Changing a minibinder against a Pantoea antirestriction protein

The target was an antirestriction protein from Pantoea, possibly one domain of it, and the binder was an 89-residue minibinder.

Target sequence: MQEMNQARFAEGDARMSFLPMLFSSDFLRSEVNVYHYAERFLEGYKGGFWEFVQLPNGGGFMQPPGKEYRFQNPENWTDMIVSAEAAGIILTALVLNHRSWMHSHHDQEELCAHFCERYEQLMVYADTHTEGGAVFRALD

Starting binder: MDKKETNKKLKKLVKLLKKLLKSDDDEDDDDLIKEIKELMSQVYKADPEDVIEFYKENVKDDISGPDLTNIFYSISEKVAFARKRERRR

The predicted pose of the binder on its target:
């Protein structure tokens, strides 16, 4: 499991199937939500080429381009500098959580369960990440 | 797919994507999303250079810019990937 804790960038076929793997049939709306959250919460974000990160325990997250960002959410008193990887974990987790609630509200039990599973897998990874404290604070 | 057909499909795709970007999360977008997905699958047959050219001329400076740019990068990558698989050597 130690060697399986390495996150890796999806390439080729894995990259082409990544979004359906992460977000199931809701992947188009979910992808859009990730970009909206990036624009809302990442200071100076201007779009670009995102990496898709596969997790050893299953699932993954979308990582914004660049090296680091100032993540700001006044609603939960969050204002901190995080790596692009940590920013991606935060944004993806926010979308997985938000969309899981939407699926529950609309009686889409299979989609809700899928998003909850992906959220749990991402939180397991975040718990072992050096920026885990920042991630969990942002998700408060 | 020729350049004229590519441009026609991409213009339609941009209109549909803008609708999705502006829609409320509470709305039922199933028909819109299905239409977008079908149109995207058709665009994957385009010449990657035509898709890039369309982006530069019609999307790059659009007011919905960052969101459309991100989606367009994803589309352009899939078009290029699909063309490479066809040309296997």
């Amino acid at each position: 499991m130690q060697e399986m804790n390495q996150a890796r960038f999806a390439e080729g076929d894995a990259r082409m199937s990544f979004l359906p793997m992460l977000f199931s049939s809701d992947f188009l709306r979910s992808e859009v939500n990730v970009y909206h959250y990036a624009e809302r919460f990442l200071e100076g974000y201007k779009g670009g080429f995102w990496e898709f990160v596969q997790l050893p325990n299953g699932g993954g997250f979308m990582q914004p381009p660049g090296k680091e960002y100032r993540f700001q959410n006044p609603e939960n008193w969050t204002d901190m500098i995080v790596s692009a990887e940590a920013a991606g974990i935060i944004l993806t987790a926010l979308v997985l959580n938000h969309r899981s609630w939407m699926h529950s509200h609309h009686d889409q039990e299979e989609l809700c369960a899928h998003f909850c599973e992906r959220y749990e897998q991402l939180m397991v990874y975040a718990d072992t990440h050096t920026e885990g404290g920042a991630v969990f604070r942002a998700l408060d | 797919m020729d350049k004229k057909e590519t441009n026609k499909k991409l213009k339609k795709l941009v209109k549909l994507l803008k609708k999705l970007l502006k829609s409320d999360d509470d709305e039922d977008d199933d028909d819109l999303i299905k239409e977008i997905k079908e149109l995207m699958s058709q665009v994957y047959k385009a010449d990657p250079e035509d898709v890039i050219e369309f982006y530069k001329e019609n999307v790059k400076d659009d007011i919905s810019g960052p969101d459309l740019t991100n989606i367009f990068y994803s589309i352009s990558e899939k078009v290029a990937f699909a063309r490479k698989r066809e040309r296997r050597r």

The site on the target was mostly helical. It combined hydrophobic and aromatic residues (M16, L28, V32, Y35) with charged ones (D13, R15, R29, E39) and a loop running from Y45 to W50. All structures and shifts in binding described here were computed from predicted complexes, not measured. Each candidate was made from the best design so far, called the parent, and compared with it.

The first candidate, L21->P + E77->K, was predicted to be deleterious. In the parent, L21 rested against target V32, while E77 formed a salt bridge with target R15 and touched target M16. The candidate could not be placed reliably. Proline may have disrupted helix 1, and lysine may have been repelled by the arginine.

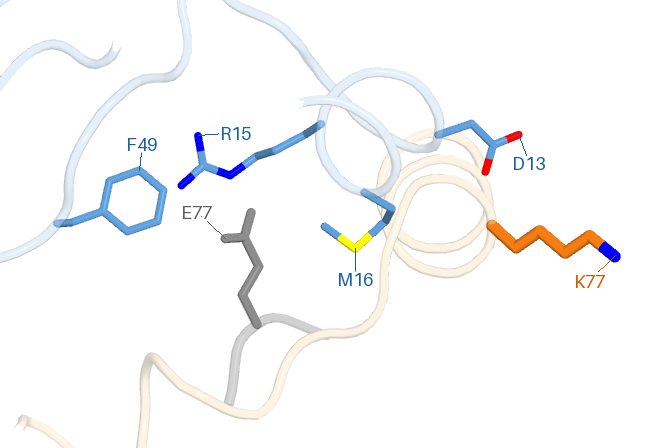
Binder E77->K laid onto the parent's pose near target D13, R15, M16 and F49, with the old side chain gray, the new one orange and target residues blue. Dashes in these pictures mark polar contacts in a single prediction; the description keeps to bonds found in a majority of the models.

With E5->K + D29->L + D67->H, the modelled interface improved. On helix 4, D67 had sat near another negative charge, target E39, whereas histidine packed against target Y35, E39 and Y45. Relief of that repulsion may have outweighed the loss of the salt bridge between binder D29 and target R29. Position 5 made no lasting contact. All three changes were carried forward.

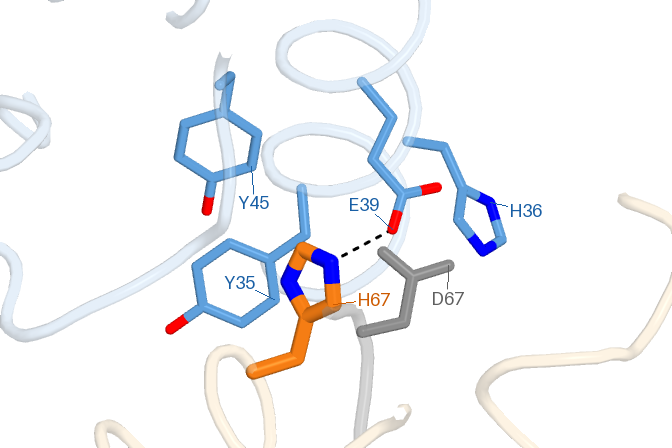
Binder D67->H beside target Y35, H36, E39 and Y45.

Y73->Q + S74->V, both on helix 4, was computed to be highly favorable and became the parent. Glutamine gave up most of the tyrosine's packing against target F49. Serine had grazed target F52, and valine lightly reached target L19, E31 and Y35 as well. Elsewhere, binder D25 gained contact with target H98, and binder M40 with target L28. Valine may suit this largely nonpolar patch, but such light contacts do not fully explain the gain, and neither change was tried alone.

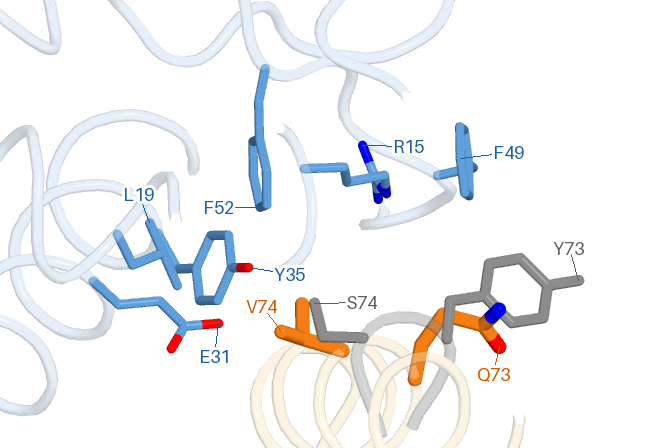
Binder Y73->Q + S74->V among target R15, L19, E31, Y35, F49 and F52.

The E27->W candidate was expected to be a weaker binder. In the loop after helix 1, the backbone of E27 had hydrogen-bonded to target R29, which tryptophan only brushed. The bulky ring may have altered the loop's shape, and new packing between binder Q73 and target F49 did not compensate.

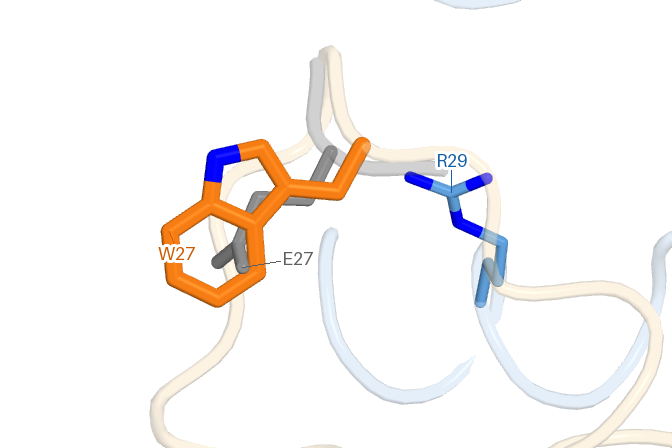
Binder E27->W next to target R29.

Under L29->D + D61->N + H67->D, the modelled interface deteriorated sharply. Binder D29 recovered its salt bridge to target R29, but binder D25 and E27 lost their backbone hydrogen bonds to that arginine. Position 67 exchanged a hydrogen bond with target E39 for a close pair of like charges, and position 61 stayed out of contact. The restored salt bridge apparently could not offset these costs.

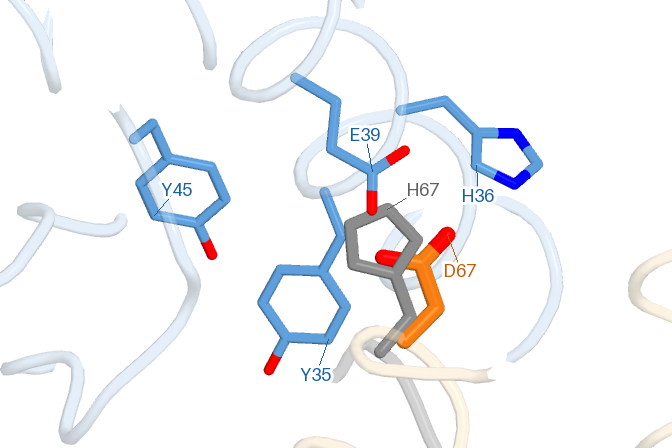
Binder H67->D beside target Y35, H36, E39 and Y45.

M40->Q + F81->Y was predicted to be harmful. Tyrosine kept the phenylalanine's packing against target G12, D13 and M16 and added a hydrogen bond to D13. On helix 2, however, glutamine lost most of the methionine's contact with target L28. An added hydrogen bond, which must compete with water, may be worth less than hydrophobic packing.

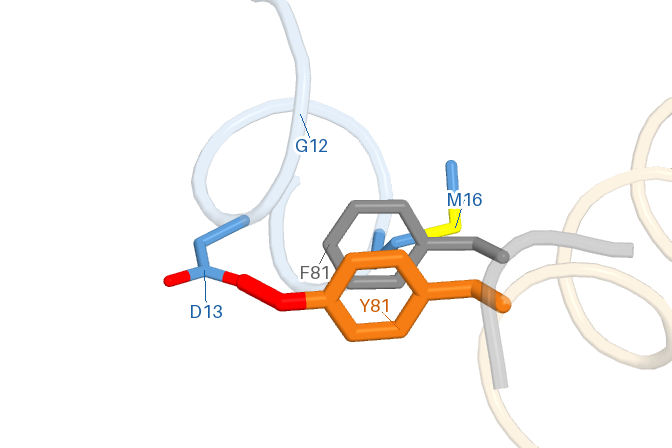
Binder F81->Y against target G12, D13 and M16.

S64->K was predicted to be beneficial and joined the parent. Neither residue at this loop position held a contact with the target, so the contacts leave the gain unexplained.

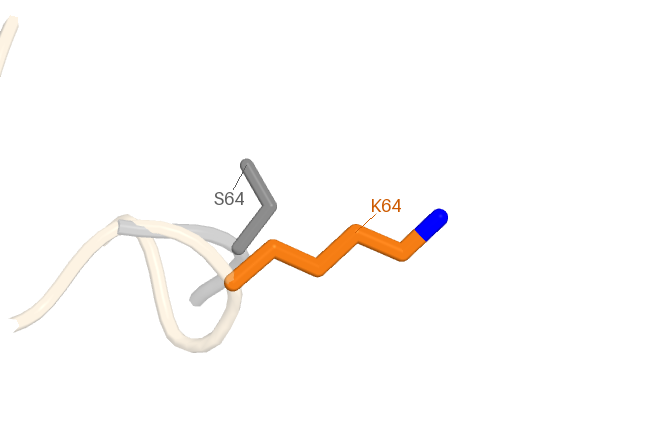
Binder S64->K, with no target residue near enough to draw.

K84->R + R89->Q was computed to be neutral and was not kept. Both positions lay near the binder's C-terminus, and neither engaged the target before or after.

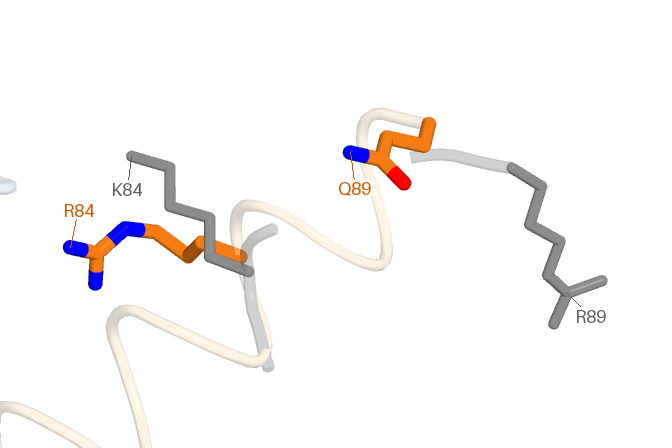
Binder K84->R + R89->Q, with no target residue within drawing range.

K78->G + K84->R gave a candidate expected to be a much weaker binder. Glycine removed the side chain that had lain against target M16, while position 84 again made no contact. Some packing appeared elsewhere, but binder N70 lost its hydrogen bond to target Y45, and binder I71 came away from target Y35. Glycine is a poor helix former, so it may have loosened helix 4 beyond its own position.

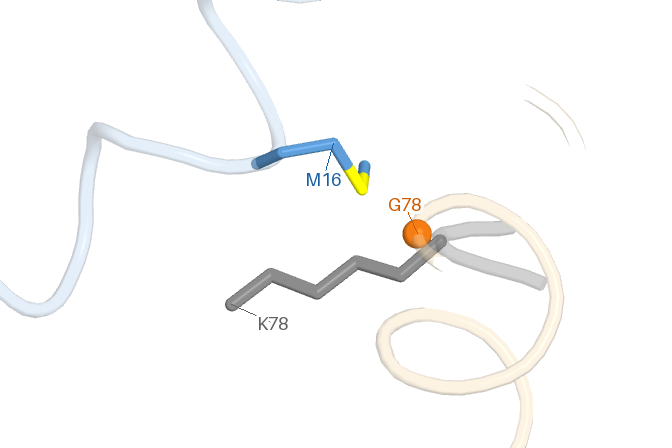
Binder K78->G next to target M16.

The combination N7->L + K19->Q + M40->I was computed to be unfavorable. Positions 7 and 19 on helix 1 did not engage the target, and isoleucine lost the contact M40 had made with target L28. Both replacements of M40 had thus reduced that packing, suggesting a need for a long, nonpolar side chain, though each came with other changes.

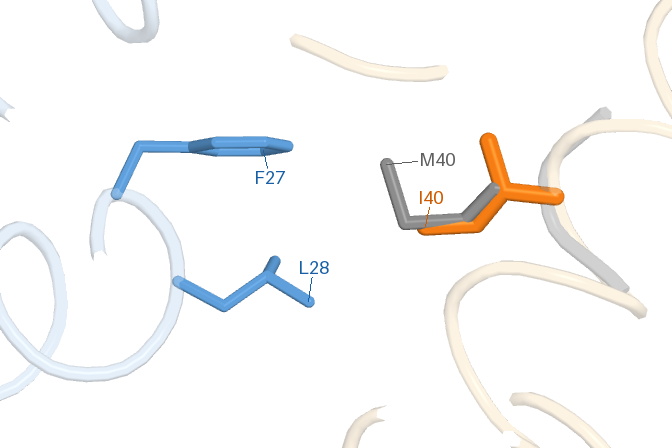
Binder M40->I near target F27 and L28.

D26->P + I71->L + E77->K was predicted to be strongly deleterious. In the parent, D26 skimmed target R29 and M102, I71 leaned on target Y35, and E77 paired with target R15. As with the earlier candidate containing E77->K, no dependable pose emerged. That casts suspicion on the charge reversal without isolating it.

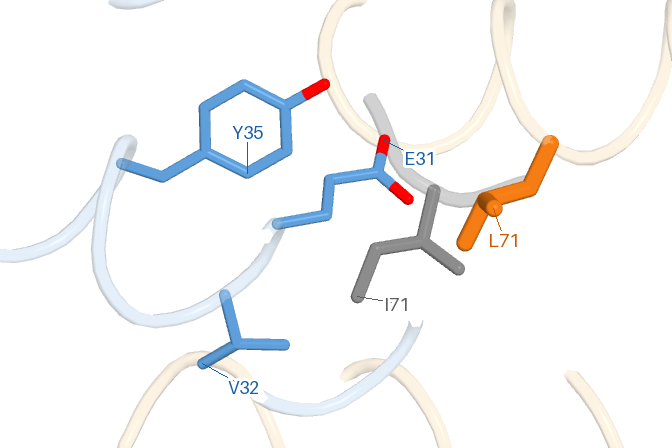
Binder I71->L near target E31, V32 and Y35.

K19->Q + A46->S was predicted to be harmless, but brought no gain and was dropped. Neither the helix 1 position nor the loop position had a persistent partner on the target in either form.

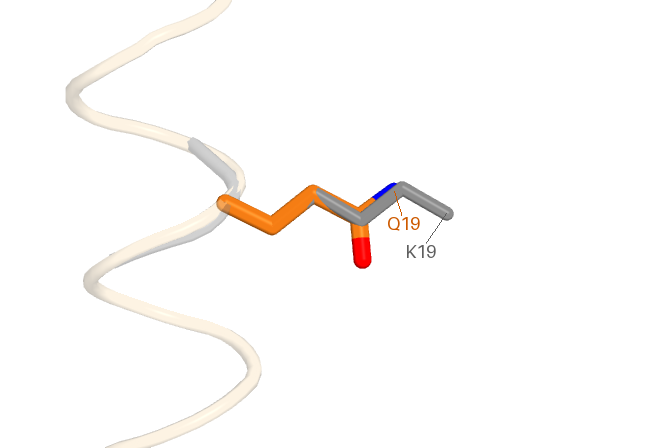
Binder K19->Q, with no target residue close enough to show.

With E77->D alone, the modelled interface deteriorated greatly. The salt bridge to target R15 survived, but the pose shifted. Binder N70, I71 and F81 lost contacts with target Y45, Y35 and G12, respectively, while binder D25 gained one with target M102. Aspartate is one methylene shorter than glutamate, so the binder may have had to move to keep the pair. Conserving the charge was not enough.

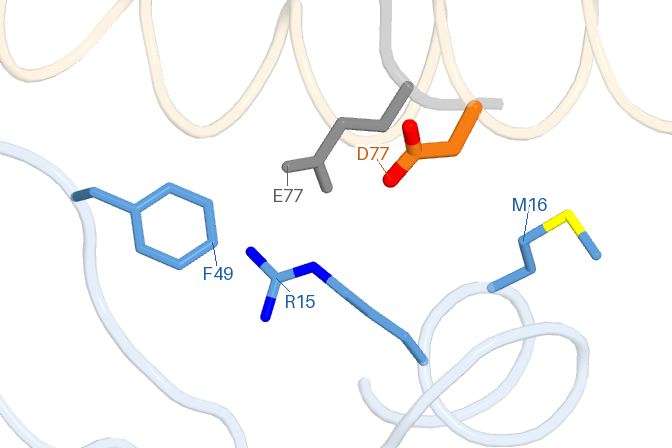
Binder E77->D beside target R15, M16 and F49.

D25->Q + D26->Y + I33->S was computed to be very unfavorable. Binder D25 had made a backbone hydrogen bond to target R29, hydrogen bonds to target N33 and H98, and a salt bridge with target R99. Binder D26 had made only glancing contact, and I33 on helix 2 had covered target L28 and R29. The candidate's placement was uncertain, plausibly because it lost a polar anchor and a hydrophobic one together.

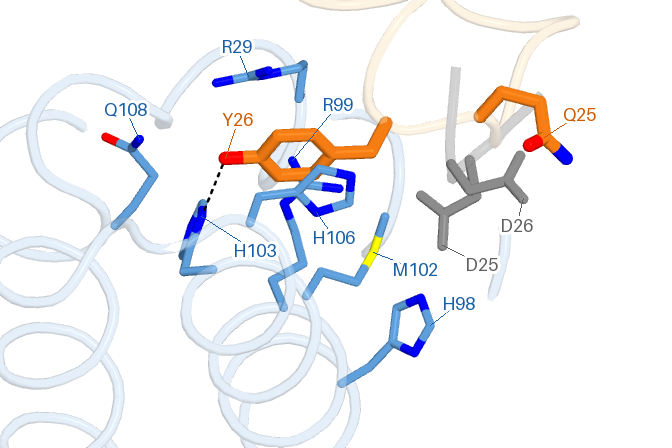
Binder D25->Q + D26->Y near target R29, H98, R99 and M102.

For S41->K + K84->R + R88->A, the predicted effect was neutral, and the parent stayed. These positions, on helix 2 and near the C-terminus, had no stable target contacts with either set of side chains.

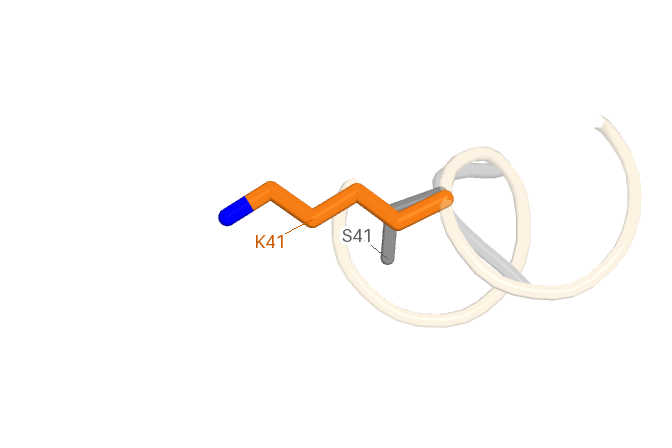
Binder S41->K, with no target residue near enough to appear.

D25->N + N70->Y + K78->R was predicted to be very harmful. Binder N25 hydrogen-bonded to target N33 and H36 but lacked the aspartate's links to target R29, H98 and R99. Binder Y70 traded hydrogen bonds to target Y45 and G48 for others to target R15 and W50, with broader aromatic packing. Binder R78 still met target M16, but binder K37 and M40 left target L28. The new contacts may have come at the expense of better-placed ones.

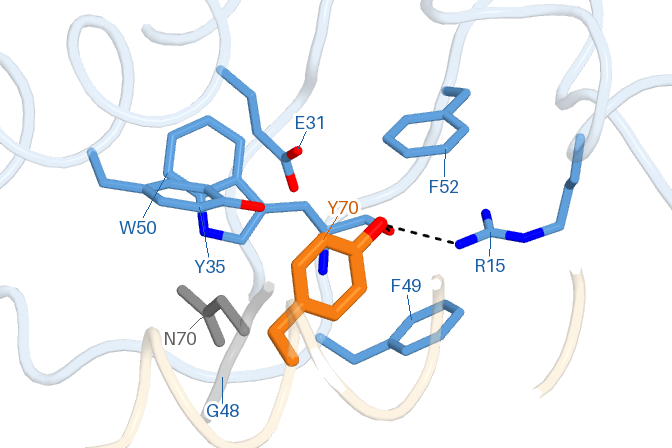
Binder N70->Y among target R15, Y35, G48, F49, W50 and F52.

The best design overall carried E5->K + D29->L + S64->K + D67->H + Y73->Q + S74->V. Its interface was predicted with confidence, and it was expected to be a much stronger binder than the starting design.

Final binder: MDKKKTNKKLKKLVKLLKKLLKSDDDEDLDDLIKEIKELMSQVYKADPEDVIEFYKENVKDDIKGPHLTNIFQVISEKVAFARKRERRR

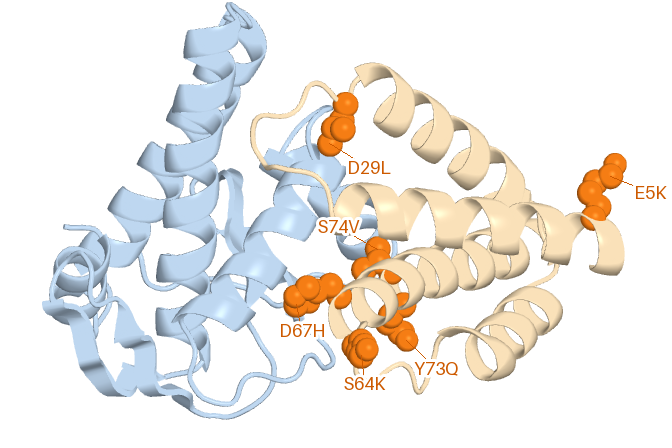
The final complex, with the target pale blue, the binder pale orange and side chains that differ from the start as orange spheres.

The predictions favored a binder that held this target in three ways. Along helix 4, they favored histidine at 67 facing target E39, asparagine at 70 bonding to target Y45 and G48, and hydrophobic I71 against target Y35. Further along, they favored the full reach of glutamate at 77 for target R15, a long side chain at 78 and an aromatic ring at 81 over target M16, with R85 pairing with target D13. Q73 and V74 were favored as a pair. In the loop after helix 1, the preferred design kept an acidic D25 for target R99 and offered backbone hydrogen bonds and L29 to target R29. On helices 1 and 2, it set nonpolar L20 and L21 against target V32, and I33, I36 and M40 against target L28.

The predictions argued most directly against shortening E77. From combined changes, they also disfavored a positive charge facing target R15, a negative charge facing target E39, proline or glycine at helical contact positions, and reduced packing on target L28. Bulky aromatics were likewise disfavored where they displaced the hydrogen bonds of binder E27 or N70.